# Substitutions in a Nanobody Against a YCII-Related Protein

The surface covered by this nanobody combines a helical stretch, bearing hydrophobic side chains and lysines, with neighbouring strands and loops that contribute a tryptophan and acidic groups. It belongs to a YCII-related domain-containing protein from the Terrabacteria group.

Target sequence: MREYIYILKLIPRLQDAGNWSEEDQDLVKQHFVRLKEYRDEGKVILAGKTDREDEKGFGIVIFKEASDEEAEVFMKEDPAVKHGIMTAEVFPYRVALYPE

Starting nanobody: EVQLLESGGGEVQPGGSLRLSCAASGFTIGIYSMSWYRQAPGKQREWVSTITLLGDTHYAESVKGRFTISRDNAKNTLYLQMSSLRAEDTAVYYCAKSRNALYLRVDDPNAYDYWGQGTLVTVKP

Computed backbone of the complex, before any changes:
């Protein structure tokens, strides 16, 4: 297994906290549920988000996959990416330090 | 424009019940973690309960089994149902909004960027 990171950004419409429709809210819930399930299975190492919601804000998912191709699929199947409330890009990665 | 307004506080006998409300405006409550905190006279503000955007609920040990946090996303309102109230529950109760929607730290007051004005709960002898 290799380590990867995908970086997420909210689309501009959702950078305003008042613009979240019920469908938008459901998609972000699906996104978080999926990340939690894969964290519990050991595939997702860490997920987090900057403490800002403007254009400089981003989220990260650090995870394991067997190949670059499978990592791309994993990122694209994120409900937030698949349904277009976030954009994302995936990179090979290496976790250099873990908490003891 | 973010505002949180608590209500429902009052005086109650030991063993009694109260329901607190926190009406939110200027943001969508359903995408944030929301918490209740309380502050008794002369004490530090104390975490009481959190509900995450997924509906997971967390409670301080001192209130577990007696208090229930919930929310109504359609009304943009957070609730705290309090039962089996004790003198030690006397405090001003505050609701708070997390800085971001995926916040998992439930008891760190620095993770909250907006706070209500508070509602007083008094448990009488």
């Amino acid at each position: 297994m290799r380590e990867y990171i995908y970086i997420l950004k909210l689309i501009p419409r959702l950078q305003d906290a008042g613009n979240w429709s019920e469908e938008d809210q459901d998609l972000v819930k699906q996104h978080f549920v999926r990340l939690k399930e894969y964290r519990d299975e050991g595939k997702v190492i860490l997920a987090g988000k900057t403490d800002r919601e403007d254009e400089k804000g981003f989220g990260i998912v650090i995870f394991k996959e067997a190949s670059d191709e499978e990592a791309e699929v994993f990122m694209k199947e994120d409900p937030a990416v698949k349904h277009g409330i976030m954009t994302a890009e995936v990179f090979p990665y290496r976790v250099a330090l873990y908490p003891e | 424009e973010v505002q949180l307004l608590e209500s429902g506080g009052g005086e109650v006998q030991p063993g009694g019940s109260l329901r607190l409300s926190c009406a939110a405006s200027g943001f969508t409550i359903g995408i944030y973690s929301m918490s209740w905190y309380r502050q008794a006279p002369g004490k530090q503000r104390e975490w009481v309960s959190t509900i995450t955007l997924l509906g997971d609920t967390h409670y301080a040990e001192s209130v577990k089994g007696r208090f229930t946090i919930s929310r109504d996303n359609a009304k943009n309102t957070l609730y705290l149902q309090m039962s089996s109230l004790r003198a030690e529950d006397t405090a001003v109760y505050y609701c708070a909004k997390s800085r971001n929607a995926l916040y998992l730290r439930v008891d760190d007051p620095n993770a909250y960027d907006y706070w209500g004005q508070g509602t007083l709960v008094t448990v009488k002898p």

All structures are models, and each gain, loss or tie in binding is computed rather than measured. Numbering runs sequentially along each chain, not by an antibody scheme. Every trial alters the current lead, the best nanobody so far.

## Trial 1: Tyr103Ile

The binder's Tyr103, in CDR3, has no consistent contact with the target. Isoleucine here is predicted to bind far worse, and the start remains the current lead. The variant cannot be placed reliably on the target, a loss that the contacts do not explain.

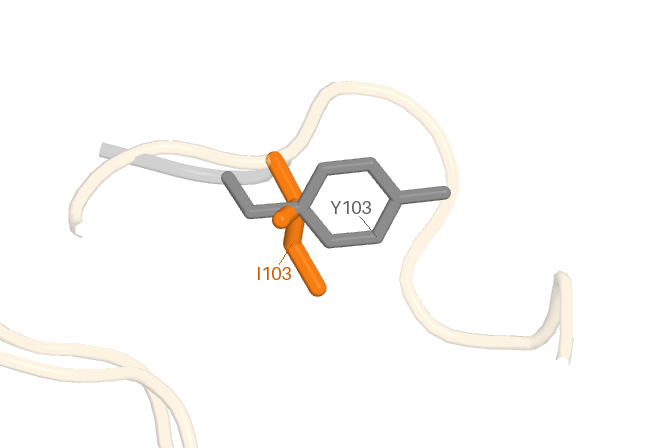
Tyr103Ile overlaid on the earlier pose, with the old side chain gray and the new one orange; target residues, blue in other close-ups, are too distant to appear. Throughout, dashed lines are the polar contacts of just the one model drawn; the discussion ignores those that don't recur across predictions.

## Trial 2: Ile31Leu + Tyr32Asp

In CDR1, Ile31 rests against the target's Trp20 and Gln25, while Tyr32 touches target Ala17 and hydrogen-bonds to Glu53. The pair is expected to hurt greatly and is dropped. No dependable binding orientation emerges. Altered branching or the missing aromatic ring could be responsible.

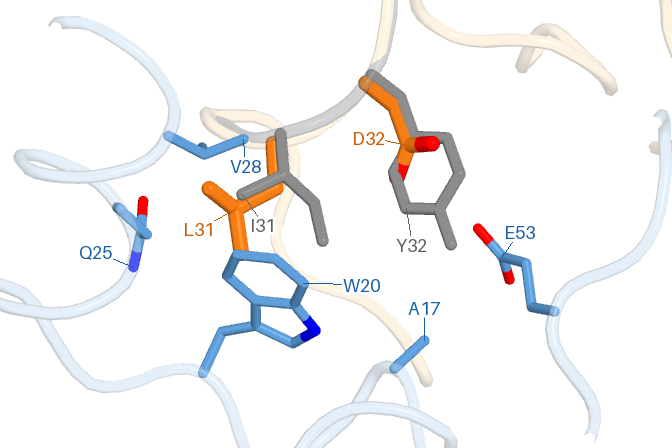
Ile31Leu + Tyr32Asp on the earlier pose, with target Ala17, Trp20, Gln25, Val28 and Glu53.

## Trial 3: Val106Ile

Val106 of CDR3 makes no lasting target contact. Predicted binding is essentially unchanged, so valine stays. Isoleucine also fails to engage the target, suggesting that its extra carbon matters little.

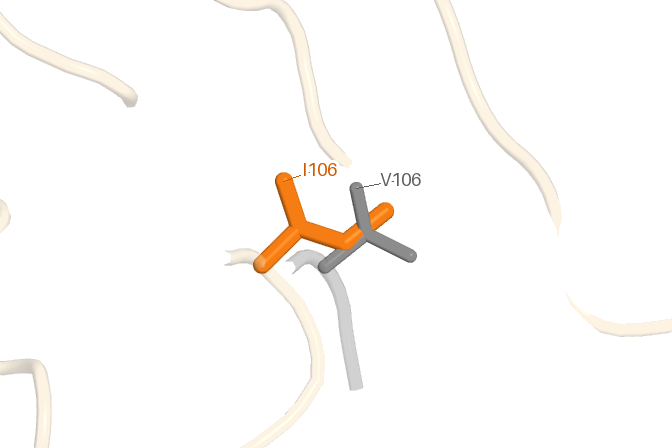
Val106Ile, with no target residue nearby.

## Trial 4: Ile29Phe

Ile29 lies in CDR1 without a regular partner on the target. The phenylalanine variant is a better predicted binder and becomes the current lead. The ring gains no steady target contact, so any benefit is probably indirect, perhaps through firmer packing of the loop.

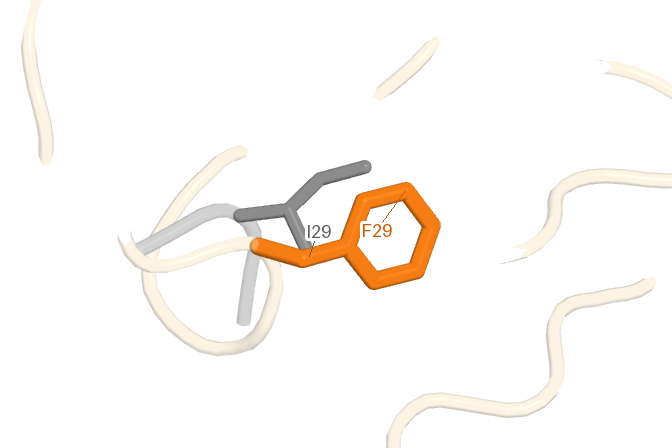
Ile29Phe, with no target residue in range.

## Trial 5: Asp56Glu

Asp56 in CDR2 forms a salt bridge with the target's Lys36. Glutamate is expected to make little difference and is not kept. The bridge survives, and binder Thr28 gains contact with target Trp20. A flexible lysine can apparently meet an acid of either length.

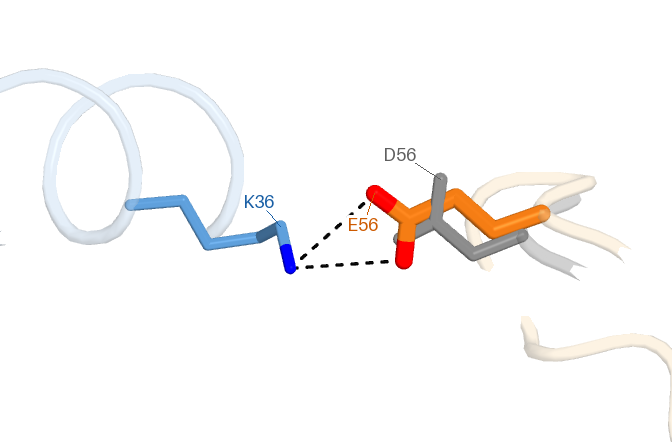
Asp56Glu beside target Lys36.

## Trial 6: Pro109Glu

Pro109, in CDR3, has no persistent target contact. This substitution is expected to help and is carried forward. Glu109 finds no partner either, but binder Tyr103 now lies against target Lys49 and hydrogen-bonds to Asp51. Removing proline's backbone constraint may let the loop settle differently.

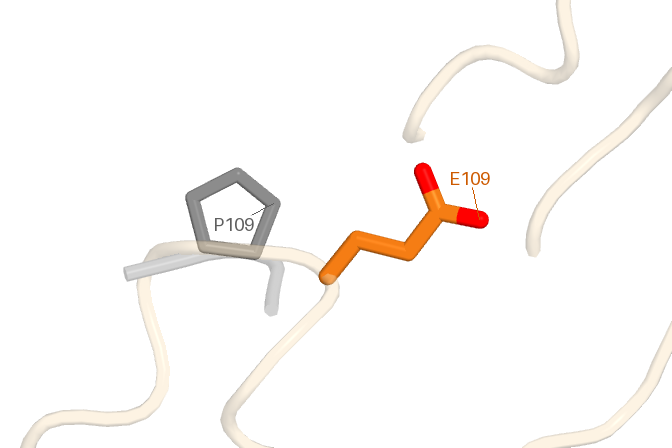
Pro109Glu, with no target residue close enough to show.

## Trial 7: Ala101Leu

The backbone of Ala101 in CDR3 hydrogen-bonds to the target's Glu53. Leucine gives a poorer predicted binder and is set aside. It reaches target Trp20 and Phe32, but the backbone bond disappears. Despite gains elsewhere, binder Leu102 loses target Trp20 and Val28, and binder Tyr103 loses Lys49. The larger side chain seems to displace its neighbours.

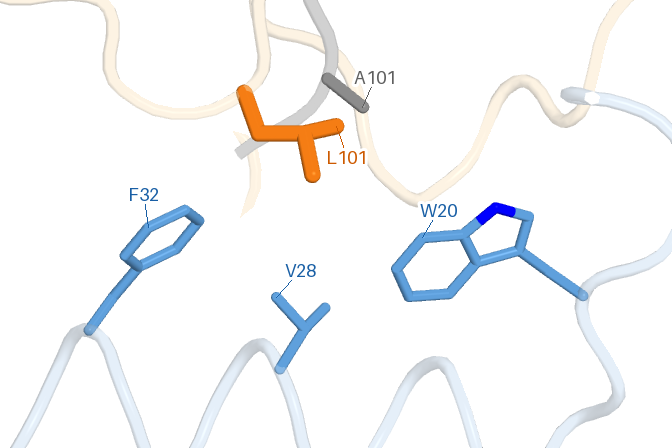
Ala101Leu near target Trp20, Val28 and Phe32, with the old binder overlaid on the new pose.

## Trial 8: Gly30Asn

Gly30 in CDR1 only grazes the target's Gln25 and Lys29. Asparagine is expected to hurt, so glycine remains. Asn30 hydrogen-bonds to both residues, so the contacts do not account for the result. Possibly the loop needs glycine's backbone freedom.

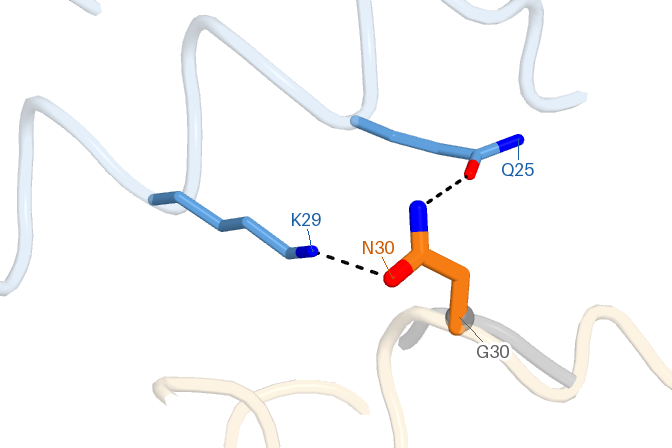
Gly30Asn with target Gln25 and Lys29.

## Trial 9: Thr28Leu

Thr28 of CDR1 hydrogen-bonds to the backbone of target Ala17 and leans on Gln25. With leucine the nanobody is predicted to bind worse, and the current lead stands. Leu28 touches target Ala17 and Trp20 but has no hydroxyl for the hydrogen bond. Binder Leu102 and Tyr103 also lose contacts, and the new packing apparently cannot compensate.

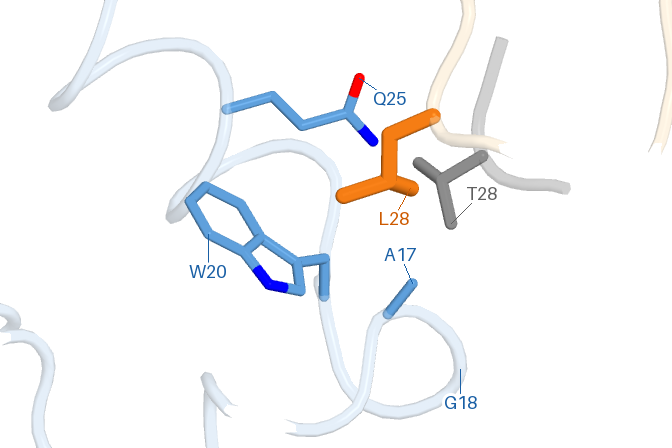
Thr28Leu among target Ala17, Gly18, Trp20 and Gln25.

## Trial 10: Ala101Ile

Ala101, with its backbone bond to target Glu53, now becomes isoleucine. Predicted binding is worse, and alanine is retained. Ile101 meets target Trp20, but the bond is lost, as are the contacts of binder Leu102 with Trp20 and of binder Tyr103 with Lys49 and Asp51. Together with the leucine result, this suggests limited room here.

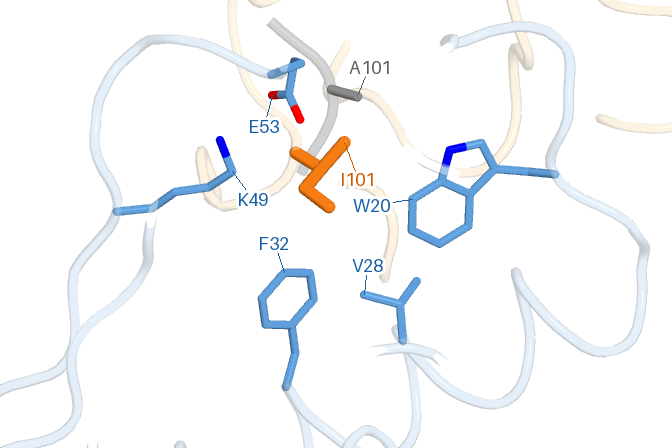
Ala101Ile with target Trp20, Val28, Phe32, Lys49 and Glu53.

## Trial 11: Thr28Gln + Asp56Tyr

Thr28 bonds to the target's Ala17 backbone and touches Gln25, while Asp56 pairs with target Lys36. The combination is a far poorer predicted binder and is discarded. Modelling yields no trustworthy arrangement. Two polar anchors may have been lost at once, though their shares cannot be separated.

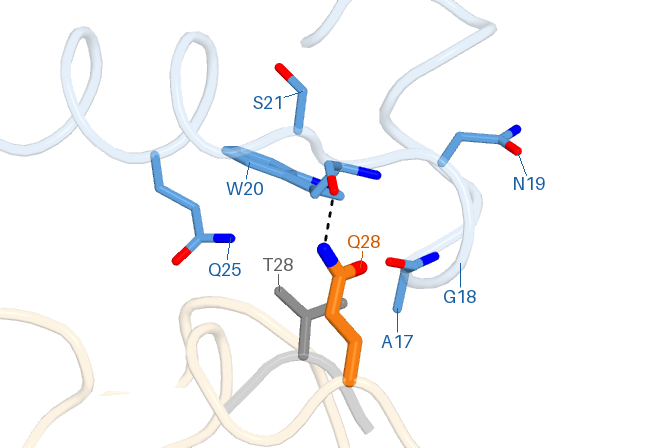
Thr28Gln with target Ala17 through Ser21 and Gln25.

## Trial 12: Tyr32Thr + Asp56Asn

In the current lead, Tyr32 merely brushes target Ala17, and Asp56 holds its bridge to target Lys36. These substitutions are expected to hurt severely, and neither is kept. The nanobody's placement becomes uncertain. Neutralizing the acid is a plausible cause, but so is removing the ring.

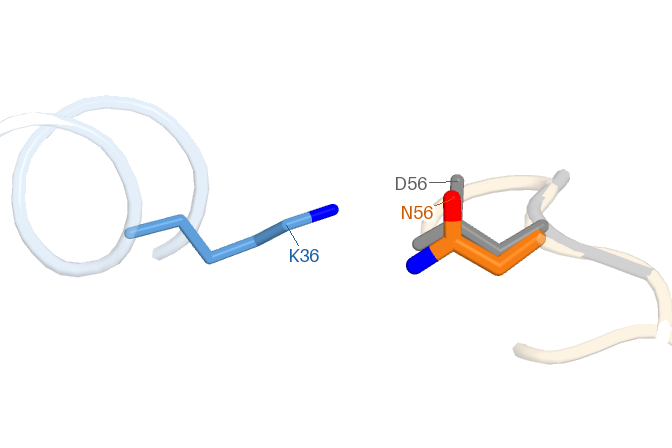
Asp56Asn on the earlier pose, beside target Lys36.

## Trial 13: Arg99Phe

Arg99 in CDR3 makes a salt bridge with the target's Asp51. The variant is predicted to bind much worse, so arginine stays. Phenylalanine lies against Asp51 without balancing its charge, and binder Tyr103 loses both its hydrogen bond to that acid and its contact with target Lys49. A nonpolar ring probably suits this charged patch poorly.

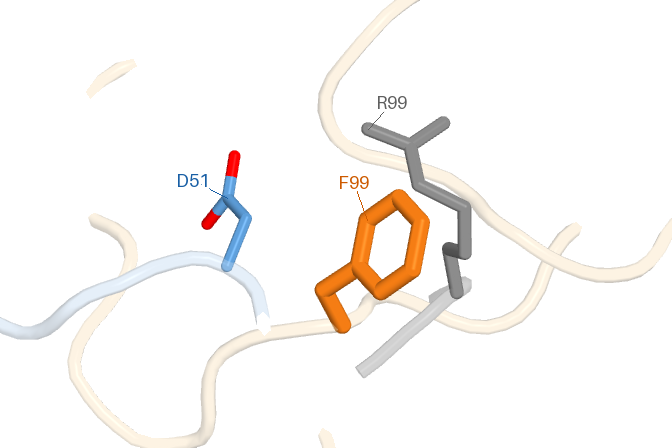
Arg99Phe next to target Asp51.

## Trial 14: Ile31Asp

Ile31 sits against the target's Trp20 and Gln25. Aspartate makes a much poorer predicted binder and is rejected. The nanobody shifts, leaving Asp31 paired with target Lys29 but near the like-charged Asp26. New CDR1 contacts form, while binder Thr28 and Asn100 lose their hydrogen bonds and Leu54 parts from target Lys29. Hydrophobic packing at position 31 likely helps set the whole orientation.

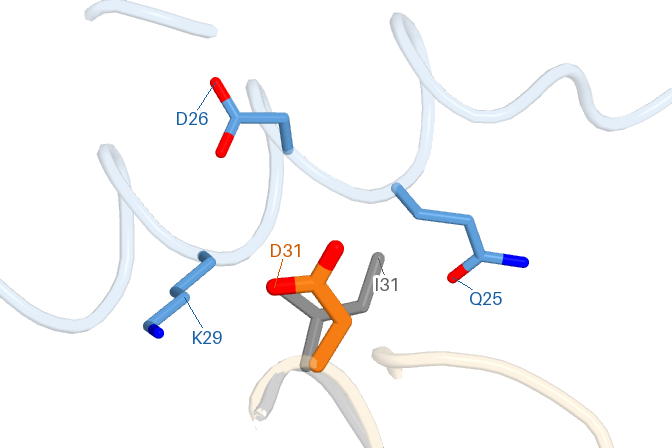
Ile31Asp with target Gln25, Asp26 and Lys29, the old binder overlaid on the new pose.

## Trial 15: Ser98Leu + Tyr103Ile

In CDR3, Ser98 has no stable target contact, whereas Tyr103 touches target Lys49 and Asp51 and hydrogen-bonds to the latter. The pair is predicted to bind better and joins the current lead. Leu98 gains no regular partner, and Ile103 keeps only Lys49, so the contacts leave the gain unexplained. Tyr103Ile alone fared far worse in trial 1. The difference could come from Leu98, from the intervening Ile29Phe and Pro109Glu, or from their combination.

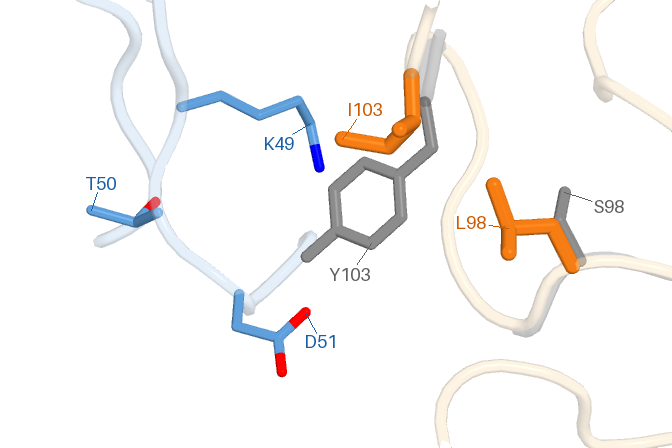
Ser98Leu + Tyr103Ile with target Lys49, Thr50 and Asp51.

## Trial 16: Ile31Ala + Leu104Phe

Ile31 contacts target Trp20 and Gln25, and Leu104 of CDR3 rests on target Phe32. Changing both is expected to hurt badly, leaving the current lead in place. No reliable complex is obtained. Alanine may leave a gap, or phenylalanine may crowd the helix.

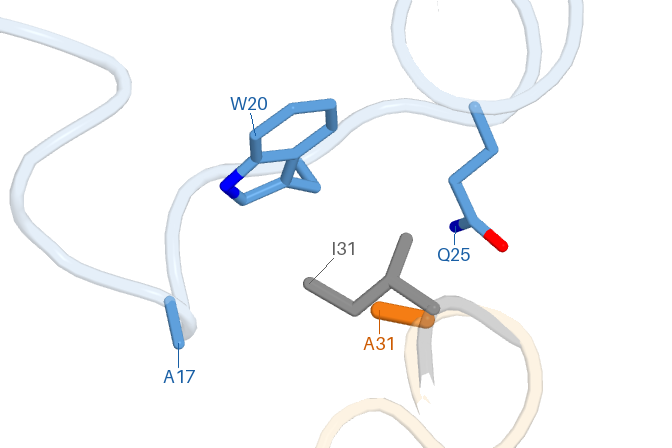
Ile31Ala on the earlier pose, with target Ala17, Trp20 and Gln25.

## The final design

The best design comes from trial 15 and carries Ile29Phe + Ser98Leu + Tyr103Ile + Pro109Glu. It is predicted to bind far better than the start, with a confidently modelled interface.

Final sequence: EVQLLESGGGEVQPGGSLRLSCAASGFTFGIYSMSWYRQAPGKQREWVSTITLLGDTHYAESVKGRFTISRDNAKNTLYLQMSSLRAEDTAVYYCAKLRNALILRVDDENAYDYWGQGTLVTVKP

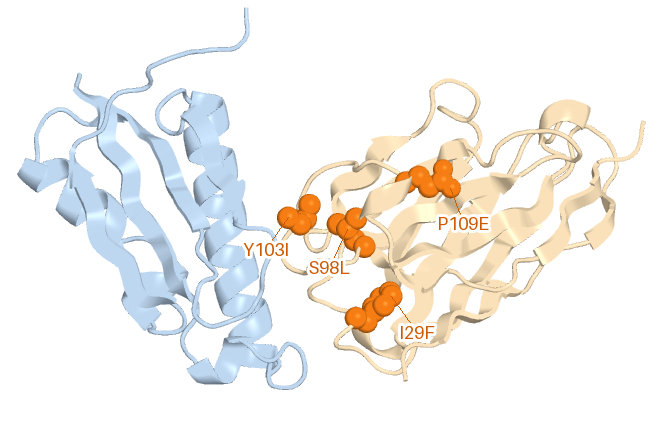
The final complex, with the target pale blue, the binder pale orange and side chains that differ from the start as orange spheres.

## What this target wants from a binder

The predictions favor aliphatic side chains over the target's aromatic and helical surface. Binder Ile31 covers Trp20 and Gln25, and binder Leu54 covers Lys29, Phe32 and Val33. From CDR3, Leu102 spans target Trp20, Val28, Phe32 and Lys49, supported by Ile103 on Lys49 and Leu104 on Phe32.

Around this core they favor matched polar groups on the binder: a hydroxyl at 28 for the Ala17 backbone, an acid at 56 for Lys36, and asparagine at 100 for Asp51. Arginine is strongly preferred to phenylalanine at 99, although its salt bridge is not among the final model's main contacts.

They disfavor bulky aliphatic residues at binder position 101, asparagine at 30, leucine at 28 and an acid at 31. Positions without steady target contact, such as 29 and 109, can still improve predicted binding, and position 103 shows that a substitution must be judged in the sequence that surrounds it.